Reshaping an antibody Fv against a Pseudomonas thioredoxin domain-containing protein

The starting design is an antibody Fv whose heavy chain (HC) and light chain (LC) variable domains sit together against a thioredoxin domain-containing protein from Pseudomonas. All structures here are computed, and every effect on binding is a prediction drawn from them, with nothing measured.

Target sequence: MTLQSVDASTFEAVVLKSSVPVIVLFSDESKKSSKNMTSSLETAAEDQGSKIKVVNKALDKSGPIEKNPAYDVQSAPTTLFFKNGKLERTIVGFYNYSDVFKAWVDELAKA

Starting design: VH: EVQLVESGGNLVQPGGSLRLSCEVSGFTLSDYRMSWVRQAPGQGLEWLSIIYDEDTIFYAESVKDRFTISRPDSKNTLYLQMNSLRAEDTGTYFCARLSVEIPGGTDVWGQGTTVTVSS VL: DIQMTQSPSSLSASVGDRVTITCQASQDIFDQVNWYQQKPGKAPKLLIYGDSKLHTGVSSKFSGSGSGTHFTLTISSLQPEDIATYYCQQFLSPTRSFGGGTKVEIK

In silico complex, binder last:
């Protein structure tokens, strides 16, 4: 499944005001590690279904979302977990969707 | 079997340069994030650098602009080029592999190579 | 950068004692802390990841807890094989700083 895309103009509505937890992948399509993390998060989206929303944002290192001191996204891939508009976790780099990472996604998805 | 073997540690004068090598086996180096960590004699661990890929590299402020991490594609070797060395750079330097299964976890360490910076 | 302040810097305890080591982050790091054990002359080993999860093969006498800025590692019953220096490390930021370490000895 292909992840929904967000940009700086849609971030608040899609991510911060979401009624379900949101996982945001900041990605760079030219990088193998971003492609690998996209695959992991596509698997997570399929596994969790409607319990979470998983979205992709193309990394803009100079962008207002990335430069926000609370997020400080410096590289792709970087994954942020949001619940009720609040940042819950930051994960830098690629990880397989298994064991620990899956457990973190499962925990995020709980009501 | 996964192994990391550091080499290149030596005695060097302040202001000098040294290149450390970390030869890996049992995995494809470019598939993993790699890190250098040092430990001064009798002191704690100090994270120095991490390479995610050739375009995504981070350094500790203490070594930024003096140290360079690299891993040329056709070699199973991670390097740390250390320039403008100071006495406080003395220590054991570990090469480390970050897990793709455990976020934030370092799953393989080398045994270290010793660098001594003294006049 | 995120500073990790670890305490105590050293401690001595008797065999069988419960030992607690603390680590404080300079900012909220959620649960993104790992704990490592380093025995003299050896490379570090991962003990606890993501604050409270035991790494494969690690004894359940080790436990981690905390969140936000305060974290603890507990050894429920200290034994001679647990003589080591223990380190926390944050992994929220790519500049993955360690705490200063806690050297644990037997009285």
């Amino acid at each position: 499944m292909t992840l929904q895309s967000v940009d700086a103009s849609t971030f608040e509505a899609v991510v911060l005001k979401s009624s379900v937890p949101v996982i945001v992948l900041f990605s760079d399509e030219s990088k193998k590690s971003s492609k690998n993390m996209t695959s992991s998060l596509e698997t997570a989206a399929e596994d969790q279904g409607s319990k979470i929303k998983v979205v992709n944002k193309a990394l803009d290192k100079s962008g207002p979302i990335e430069k926000n001191p609370a997020y400080d996204v410096q590289s792709a891939p970087t994954t942020l977990f949001f619940k009720n508009g609040k940042l819950e976790r930051t994960i830098v780099g690629f990880y397989n969707y298994s064991d620990v990472f899956k457990a973190w996604v499962d925990e995020l998805a709980k009501a | 079997e996964v192994q990391l073997v550091e080499s290149g540690g030596n005695l060097v004068q302040p202001g000098g340069s040294l290149r450390l090598s970390c030869e890996v086996s049992g995995f494809t180096l470019s598939d993993y994030r790699m890190s250098w960590v040092r430990q001064a004699p009798g002191q704690g661990l100090e994270w120095l650098s991490i390479i995610y890929d050739e375009d995504t590299i981070f350094y500790a402020e203490s070594v930024k602009d003096r140290f360079t991490i690299s891993r040329p594609d056709s070699k199973n070797t991670l390097y740390l080029q250390m320039n403008s060395l100071r006495a406080e750079d003395t220590g054991t330097y570990f090469c480390a592999r970050l897990s793709v299964e455990i976020p934030g976890g370092t799953d393989v360490w080398g045994q270290g190579t010793t660098v001594t910076v003294s006049s | 950068d995120i500073q990790m302040t670890q305490s105590p810097s050293s401690l001595s305890a008797s065999v069988g004692d419960r030992v607690t080591i603390t680590c404080q982050a300079s900012q909220d790091i959620f649960d993104q802390v790992n704990w490592y054990q380093q025995k003299p002359g050896k490379a570090p080993k991962l003990l606890i990841y993501g604050d409270s999860k035991l790494h494969t093969g690690v004894s359940s006498k080790f436990s981690g807890s905390g969140s936000g800025t305060h974290f603890t590692l507990t050894i429920s019953s200290l034994q001679p094989e647990d003589i080591a220096t223990y380190y926390c490390q944050q992994f929220l930021s790519p500049t993955r700083s360690f705490g200063g370490g806690t050297k644990v000895e037997i009285k």

Residues are numbered sequentially along each chain. HC Asp31 and Asp53 form salt bridges with target Lys32 and Lys31, respectively. CDR-H3 follows the target loop around Phe94 to Asn96, and HC Pro103 rests against target Tyr95, Val100, Phe101 and Trp104. The LC meets the target strand from Arg89 to Val92. Each candidate is built on and compared with the parent sequence, meaning the best design so far.

The first candidate combines HC E101L and HC P103F, and its predicted binding outlook is negative. HC Glu101 hydrogen-bonds to target Asn96 and Ser98, which a leucine side chain cannot do, while phenylalanine puts a bulky ring in place of the compact proline. The candidate cannot be placed reliably on the target, and either replacement could be responsible.

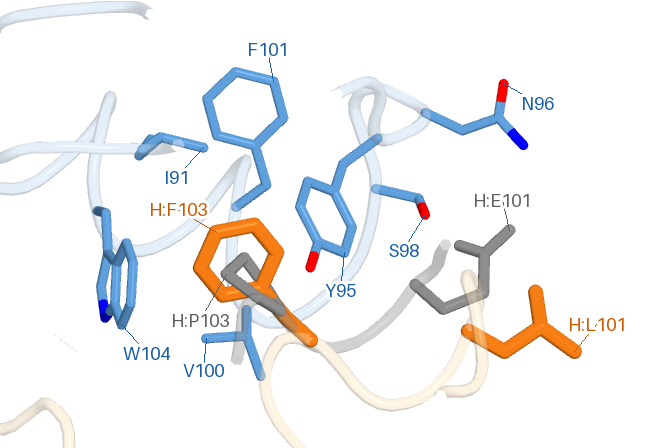
HC E101L and P103F near target Tyr95, Asn96, Ser98 and Trp104, with old side chains gray, new ones orange and target residues blue. Each close-up shows one of several predicted models, with close polar atoms joined by dashes; only those that persist from model to model count as bonds in the text.

HC D53N with LC D31Y is predicted to make the binder far less potent. The aspartates pair with target Lys31 and Arg89, respectively, and both replacements remove the charge. Lost electrostatic attraction is a plausible cause, but no dependable pose emerges to check it.

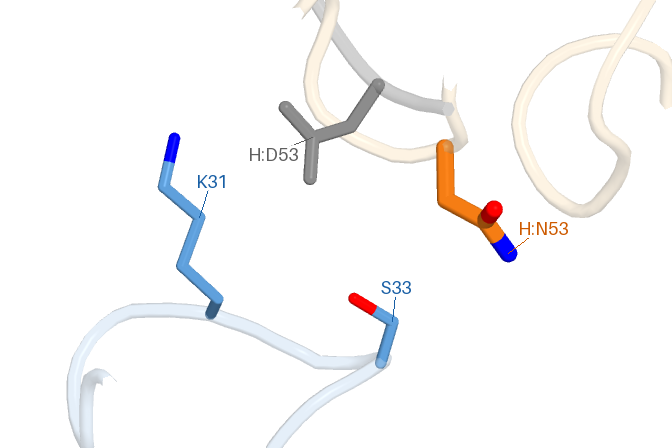
HC D53N beside target Lys31 and Ser33.

With LC D31S and LC F91L, predicted affinity is retained. The smaller side chains give up the salt bridge to target Arg89 and the contact with target Trp104. Meanwhile the LC Phe30 backbone hydrogen-bonds to that arginine and LC Lys53 reaches target Val100, perhaps compensating. The parent sequence stays.

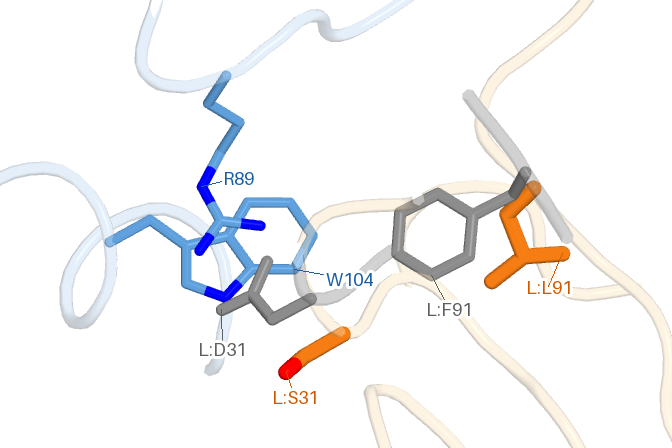
LC D31S and F91L with target Arg89 and Trp104.

In silico, HC F58H improves affinity. The CDR-H2 phenylalanine lies against target Gln74 and Ser75, whereas histidine only grazes them, and HC Asp53 gains a hydrogen bond to target Ser33. A smaller, more polar ring may suit this polar patch and let the loop settle differently. This candidate becomes the parent sequence.

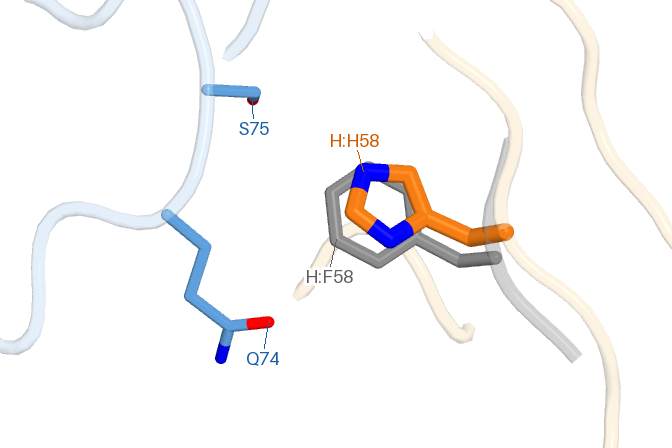
HC F58H beside target Gln74 and Ser75.

For HC P103F alone, the predicted outlook is neutral. The ring keeps the proline's contacts and adds target Ile91 and Phe101, but the HC Gly104 backbone loses its hydrogen bond to target Tyr95, and HC Asp55 its salt bridge to target Lys31. Gains and losses seem to cancel, so the replacement is not kept. Its tolerance here casts suspicion on E101L in the first candidate.

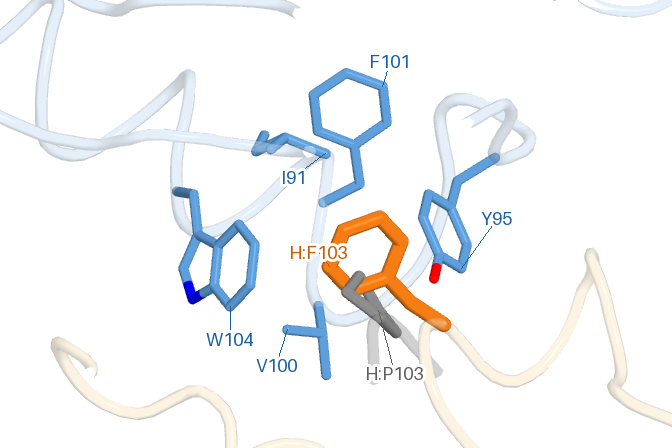
HC P103F among target Ile91, Tyr95, Val100, Phe101 and Trp104.

HC D55E is expected to make the binder less potent. Glutamate preserves the CDR-H2 salt bridge to target Lys31, but its extra methylene brings the charge close to target Asp28. Repulsion there probably outweighs any benefit of the longer reach.

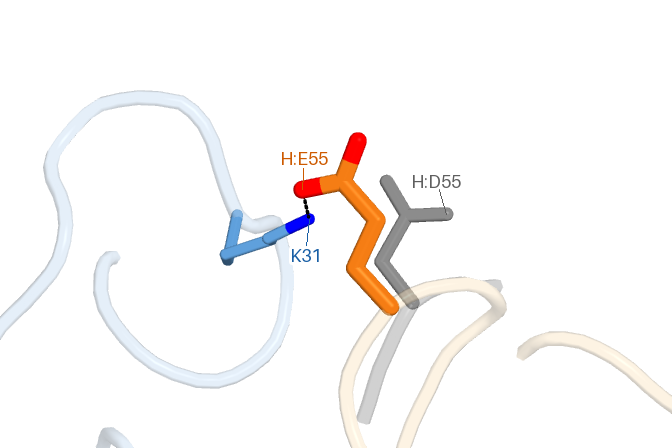
HC D55E beside target Lys31.

With the framework replacement LC Y49R, modeled affinity holds steady. Arginine touches target Val100, as tyrosine does, and adds a salt bridge to target Asp99. Exposed charge pairs often repay little more than the cost of shedding water, which may explain the tie. Tyrosine stays.

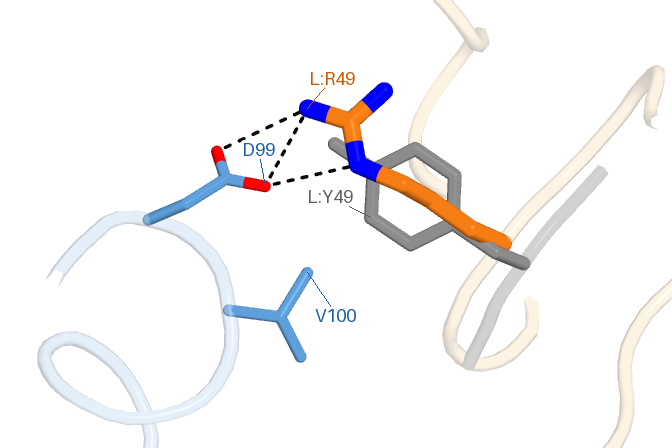
LC Y49R with target Asp99 and Val100.

In silico, HC R33Y together with LC D31E raises affinity. Tyrosine keeps the arginine's hydrogen bond to the target Phe94 backbone and lies against that residue, while glutamate here only brushes target Arg89. HC Ser30 and Tyr52 gain contacts around target Lys32 and Ser33 as HC Asp53 loosens its hold. Removing a positive charge near the target's lysines may help, but neither replacement can be credited alone. Both enter the parent sequence.

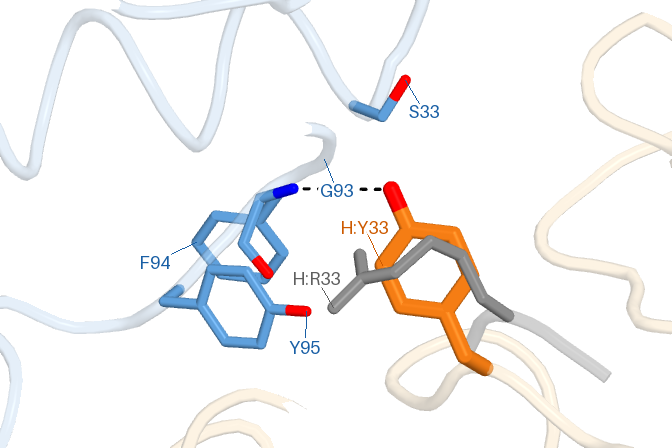
HC R33Y near target Ser33, Gly93, Phe94 and Tyr95.

The predicted outlook for LC L92Y is negative. Either side chain rests against target Thr90, so the ring finds no new partner, and LC Arg96 loses a hydrogen bond to target Tyr95. The added bulk may nudge CDR-L3 out of position.

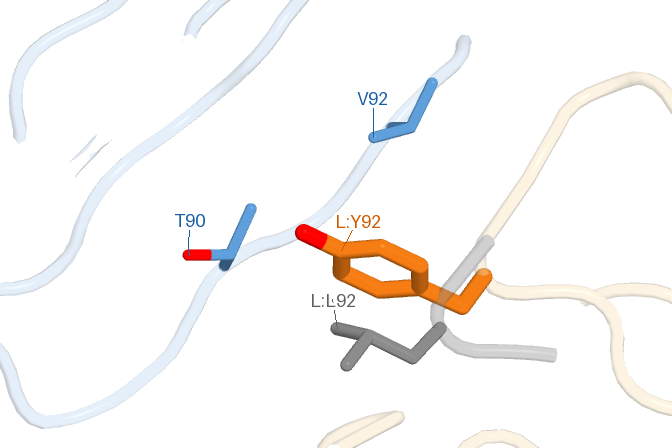
LC L92Y beside target Thr90 and Val92.

HC D53S is predicted to leave the binder far less potent. The aspartate now only skims target Lys32 and Ser33, and serine makes no lasting contact. LC Phe30 also loses its backbone hydrogen bond to target Arg89. These changes hardly explain so large a drop; the carboxylate may attract the nearby lysines from a distance or support the shape of CDR-H2.

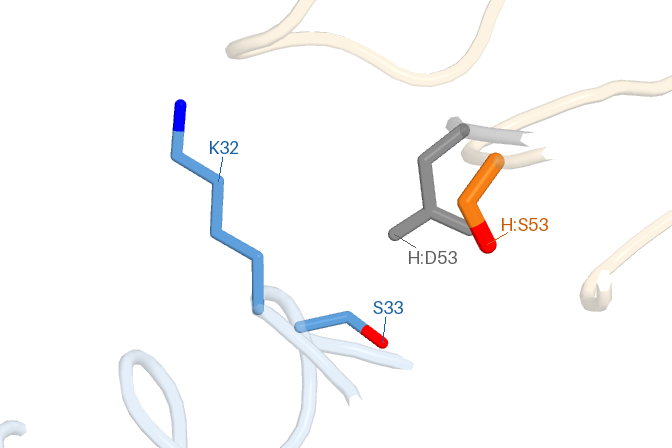
HC D53S near target Lys32 and Ser33.

With HC V100T and LC K53V, computed affinity is diminished. Threonine preserves the valine's contact with target Phe94 and its backbone pairing with target Asn96, and trades packing against that asparagine for another hydrogen bond. At LC position 53, valine loses the lysine's contact with target Val100. Reduced nonpolar contact at either site could account for the decline.

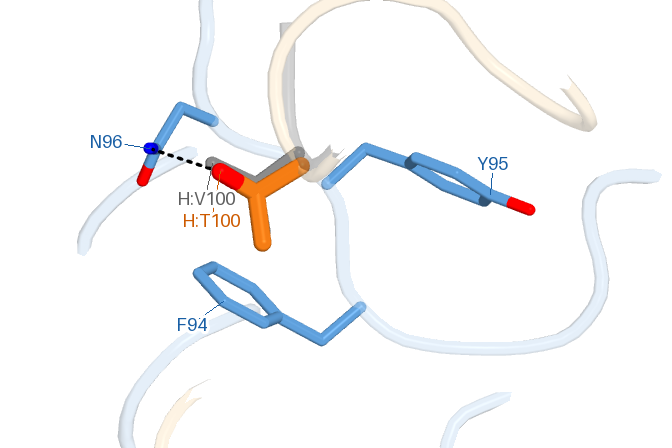
HC V100T with target Phe94, Tyr95 and Asn96.

In silico, HC I102R improves affinity by a large margin. Both isoleucine and arginine make only glancing contact with target Asp99, so direct contacts do not explain the gain. A positive charge may complement that aspartate at a distance, or arginine may simply suit an exposed CDR-H3 position better. The parent sequence takes on this replacement.

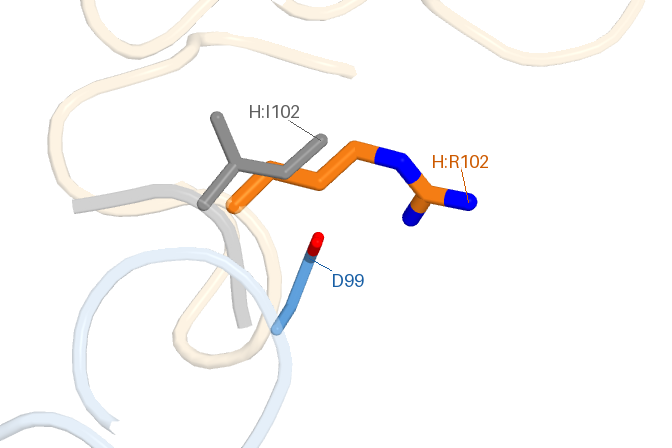
HC I102R near target Asp99.

For HC D31G with HC Y52E, the predicted outlook is strongly negative. Glycine abandons the salt bridge to target Lys32. Glutamate gives up the tyrosine's packing against target Lys32, Ser33 and Phe94, along with its hydrogen bond to target Asn36. Both weaken the hold on the same helix, and their shares cannot be separated.

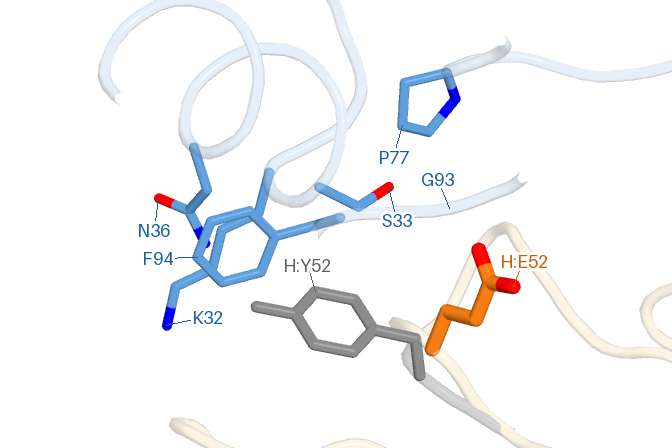
HC Y52E among target Lys32, Ser33, Asn36, Gly93 and Phe94.

HC D53S paired with LC Y49K is expected to make the binder far less potent. The parent's LC Tyr49 hydrogen-bonds to target Asp99 and covers target Val100, but no trustworthy pose shows what lysine does instead. Since D53S alone already brings a large predicted loss, this says little about the lysine.

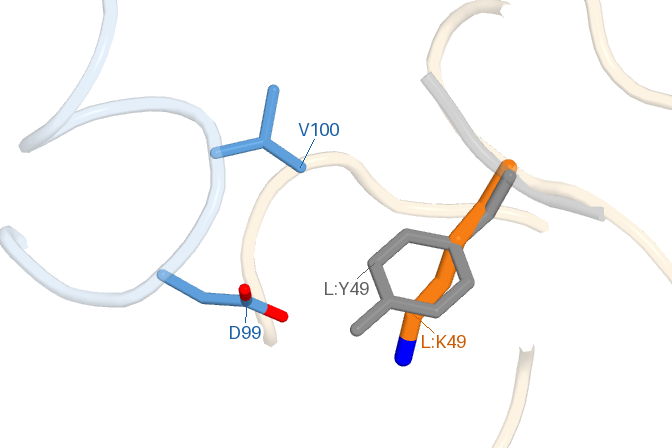
LC Y49K near target Asp99 and Val100, with the variant laid onto the earlier design's pose.

With HC Y52F, predicted affinity is unchanged. Phenylalanine keeps the contacts with target Lys32, Ser33 and Phe94 but cannot hydrogen-bond to target Asn36. Elsewhere, HC Ser30 gains a hydrogen bond to target Lys32 and HC Glu101 loses one to target Ser98. The ring appears to matter more than its hydroxyl, and the parent sequence stands.

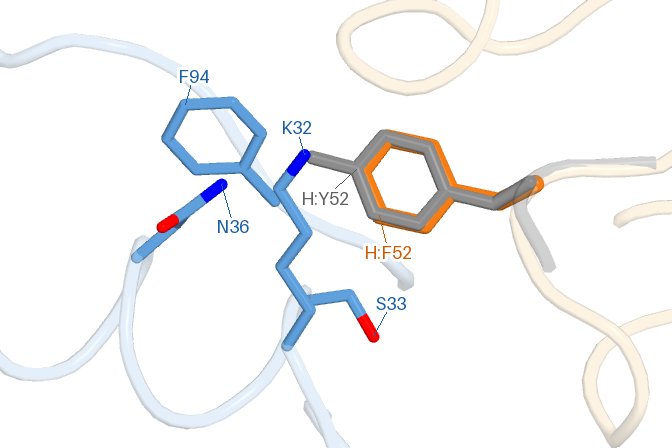
HC Y52F with target Lys32, Ser33, Asn36 and Phe94.

In silico, HC D31E with LC F91Y lowers affinity sharply. The longer glutamate loses the salt bridge to target Lys32, while tyrosine meets target Trp104 as phenylalanine does. The broken charge pair is the more visible suspect, though a poorly accommodated hydroxyl could also contribute.

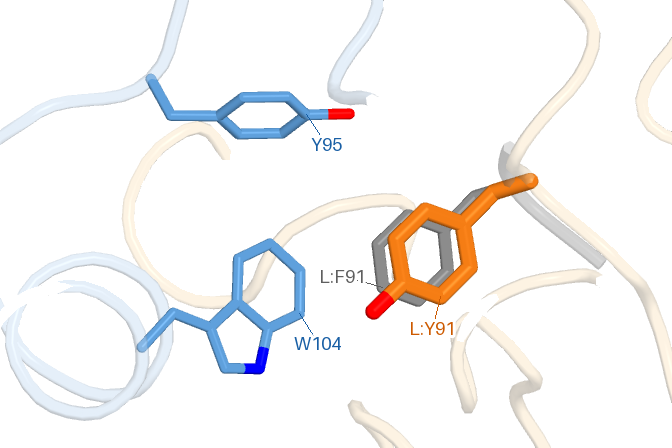
LC F91Y near target Tyr95 and Trp104.

The predicted outlook for LC G50V is strongly negative. Glycine has no persistent target contact, whereas valine presses against target Val100 and Trp104. Other contacts appear too, but LC Phe30 loses its backbone hydrogen bond to target Arg89 and LC Tyr49 its packing against target Asp99. A branched side chain may crowd the interface or strain CDR-L2, so more contact need not mean a better fit.

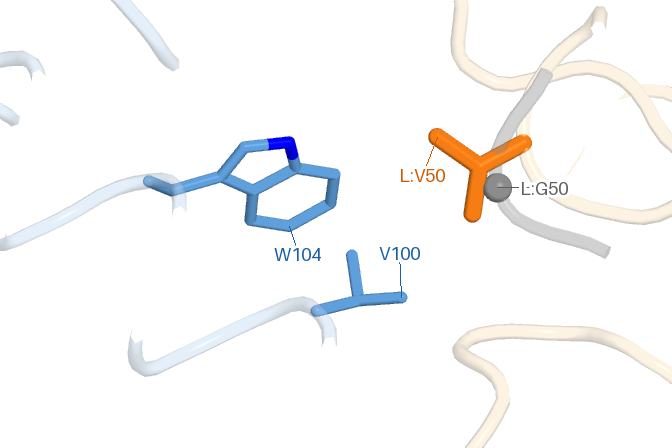
LC G50V against target Val100 and Trp104.

The best design overall carries HC R33Y, F58H and I102R with LC D31E. It is predicted to bind far better than the start, and its interface is modeled with confidence, including a salt bridge from LC Glu31 to target Arg89.

Final design: VH: EVQLVESGGNLVQPGGSLRLSCEVSGFTLSDYYMSWVRQAPGQGLEWLSIIYDEDTIHYAESVKDRFTISRPDSKNTLYLQMNSLRAEDTGTYFCARLSVERPGGTDVWGQGTTVTVSS VL: DIQMTQSPSSLSASVGDRVTITCQASQDIFEQVNWYQQKPGKAPKLLIYGDSKLHTGVSSKFSGSGSGTHFTLTISSLQPEDIATYYCQQFLSPTRSFGGGTKVEIK

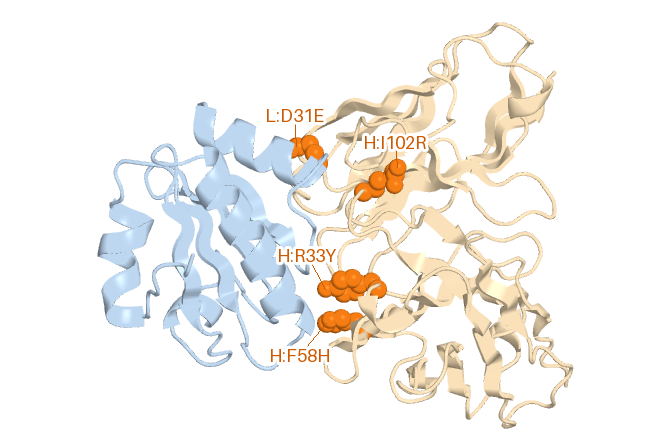
The whole final complex, with the target pale blue, the binder pale orange and side chains that differ from the start as orange spheres.

Around target Lys31 to Ser33, the predictions favor aspartates at HC 31, 53 and 55 and an aromatic ring at HC 52, though the evidence for HC 31 comes only from paired replacements. Along the target loop from Phe94 to Asp99, they favor keeping HC Tyr33, Val100 and Glu101 for their hydrogen bonds and packing, again judged from pairs. Arginine at HC 102 and histidine at HC 58 are the individually supported gains, although both have only slight target contact.

Against target Val100 and Trp104, the models favor nonpolar surface from HC Pro103, LC Tyr49 and LC Phe91, with some latitude at each, and glycine at LC 50. Along the target strand, LC Phe30, Glu31, Gln32, Leu92 and Pro94 supply packing and polar contacts. The predictions argue against removing the charge at HC 53, lengthening the acid at HC 55, or adding bulk at LC 50 or 92.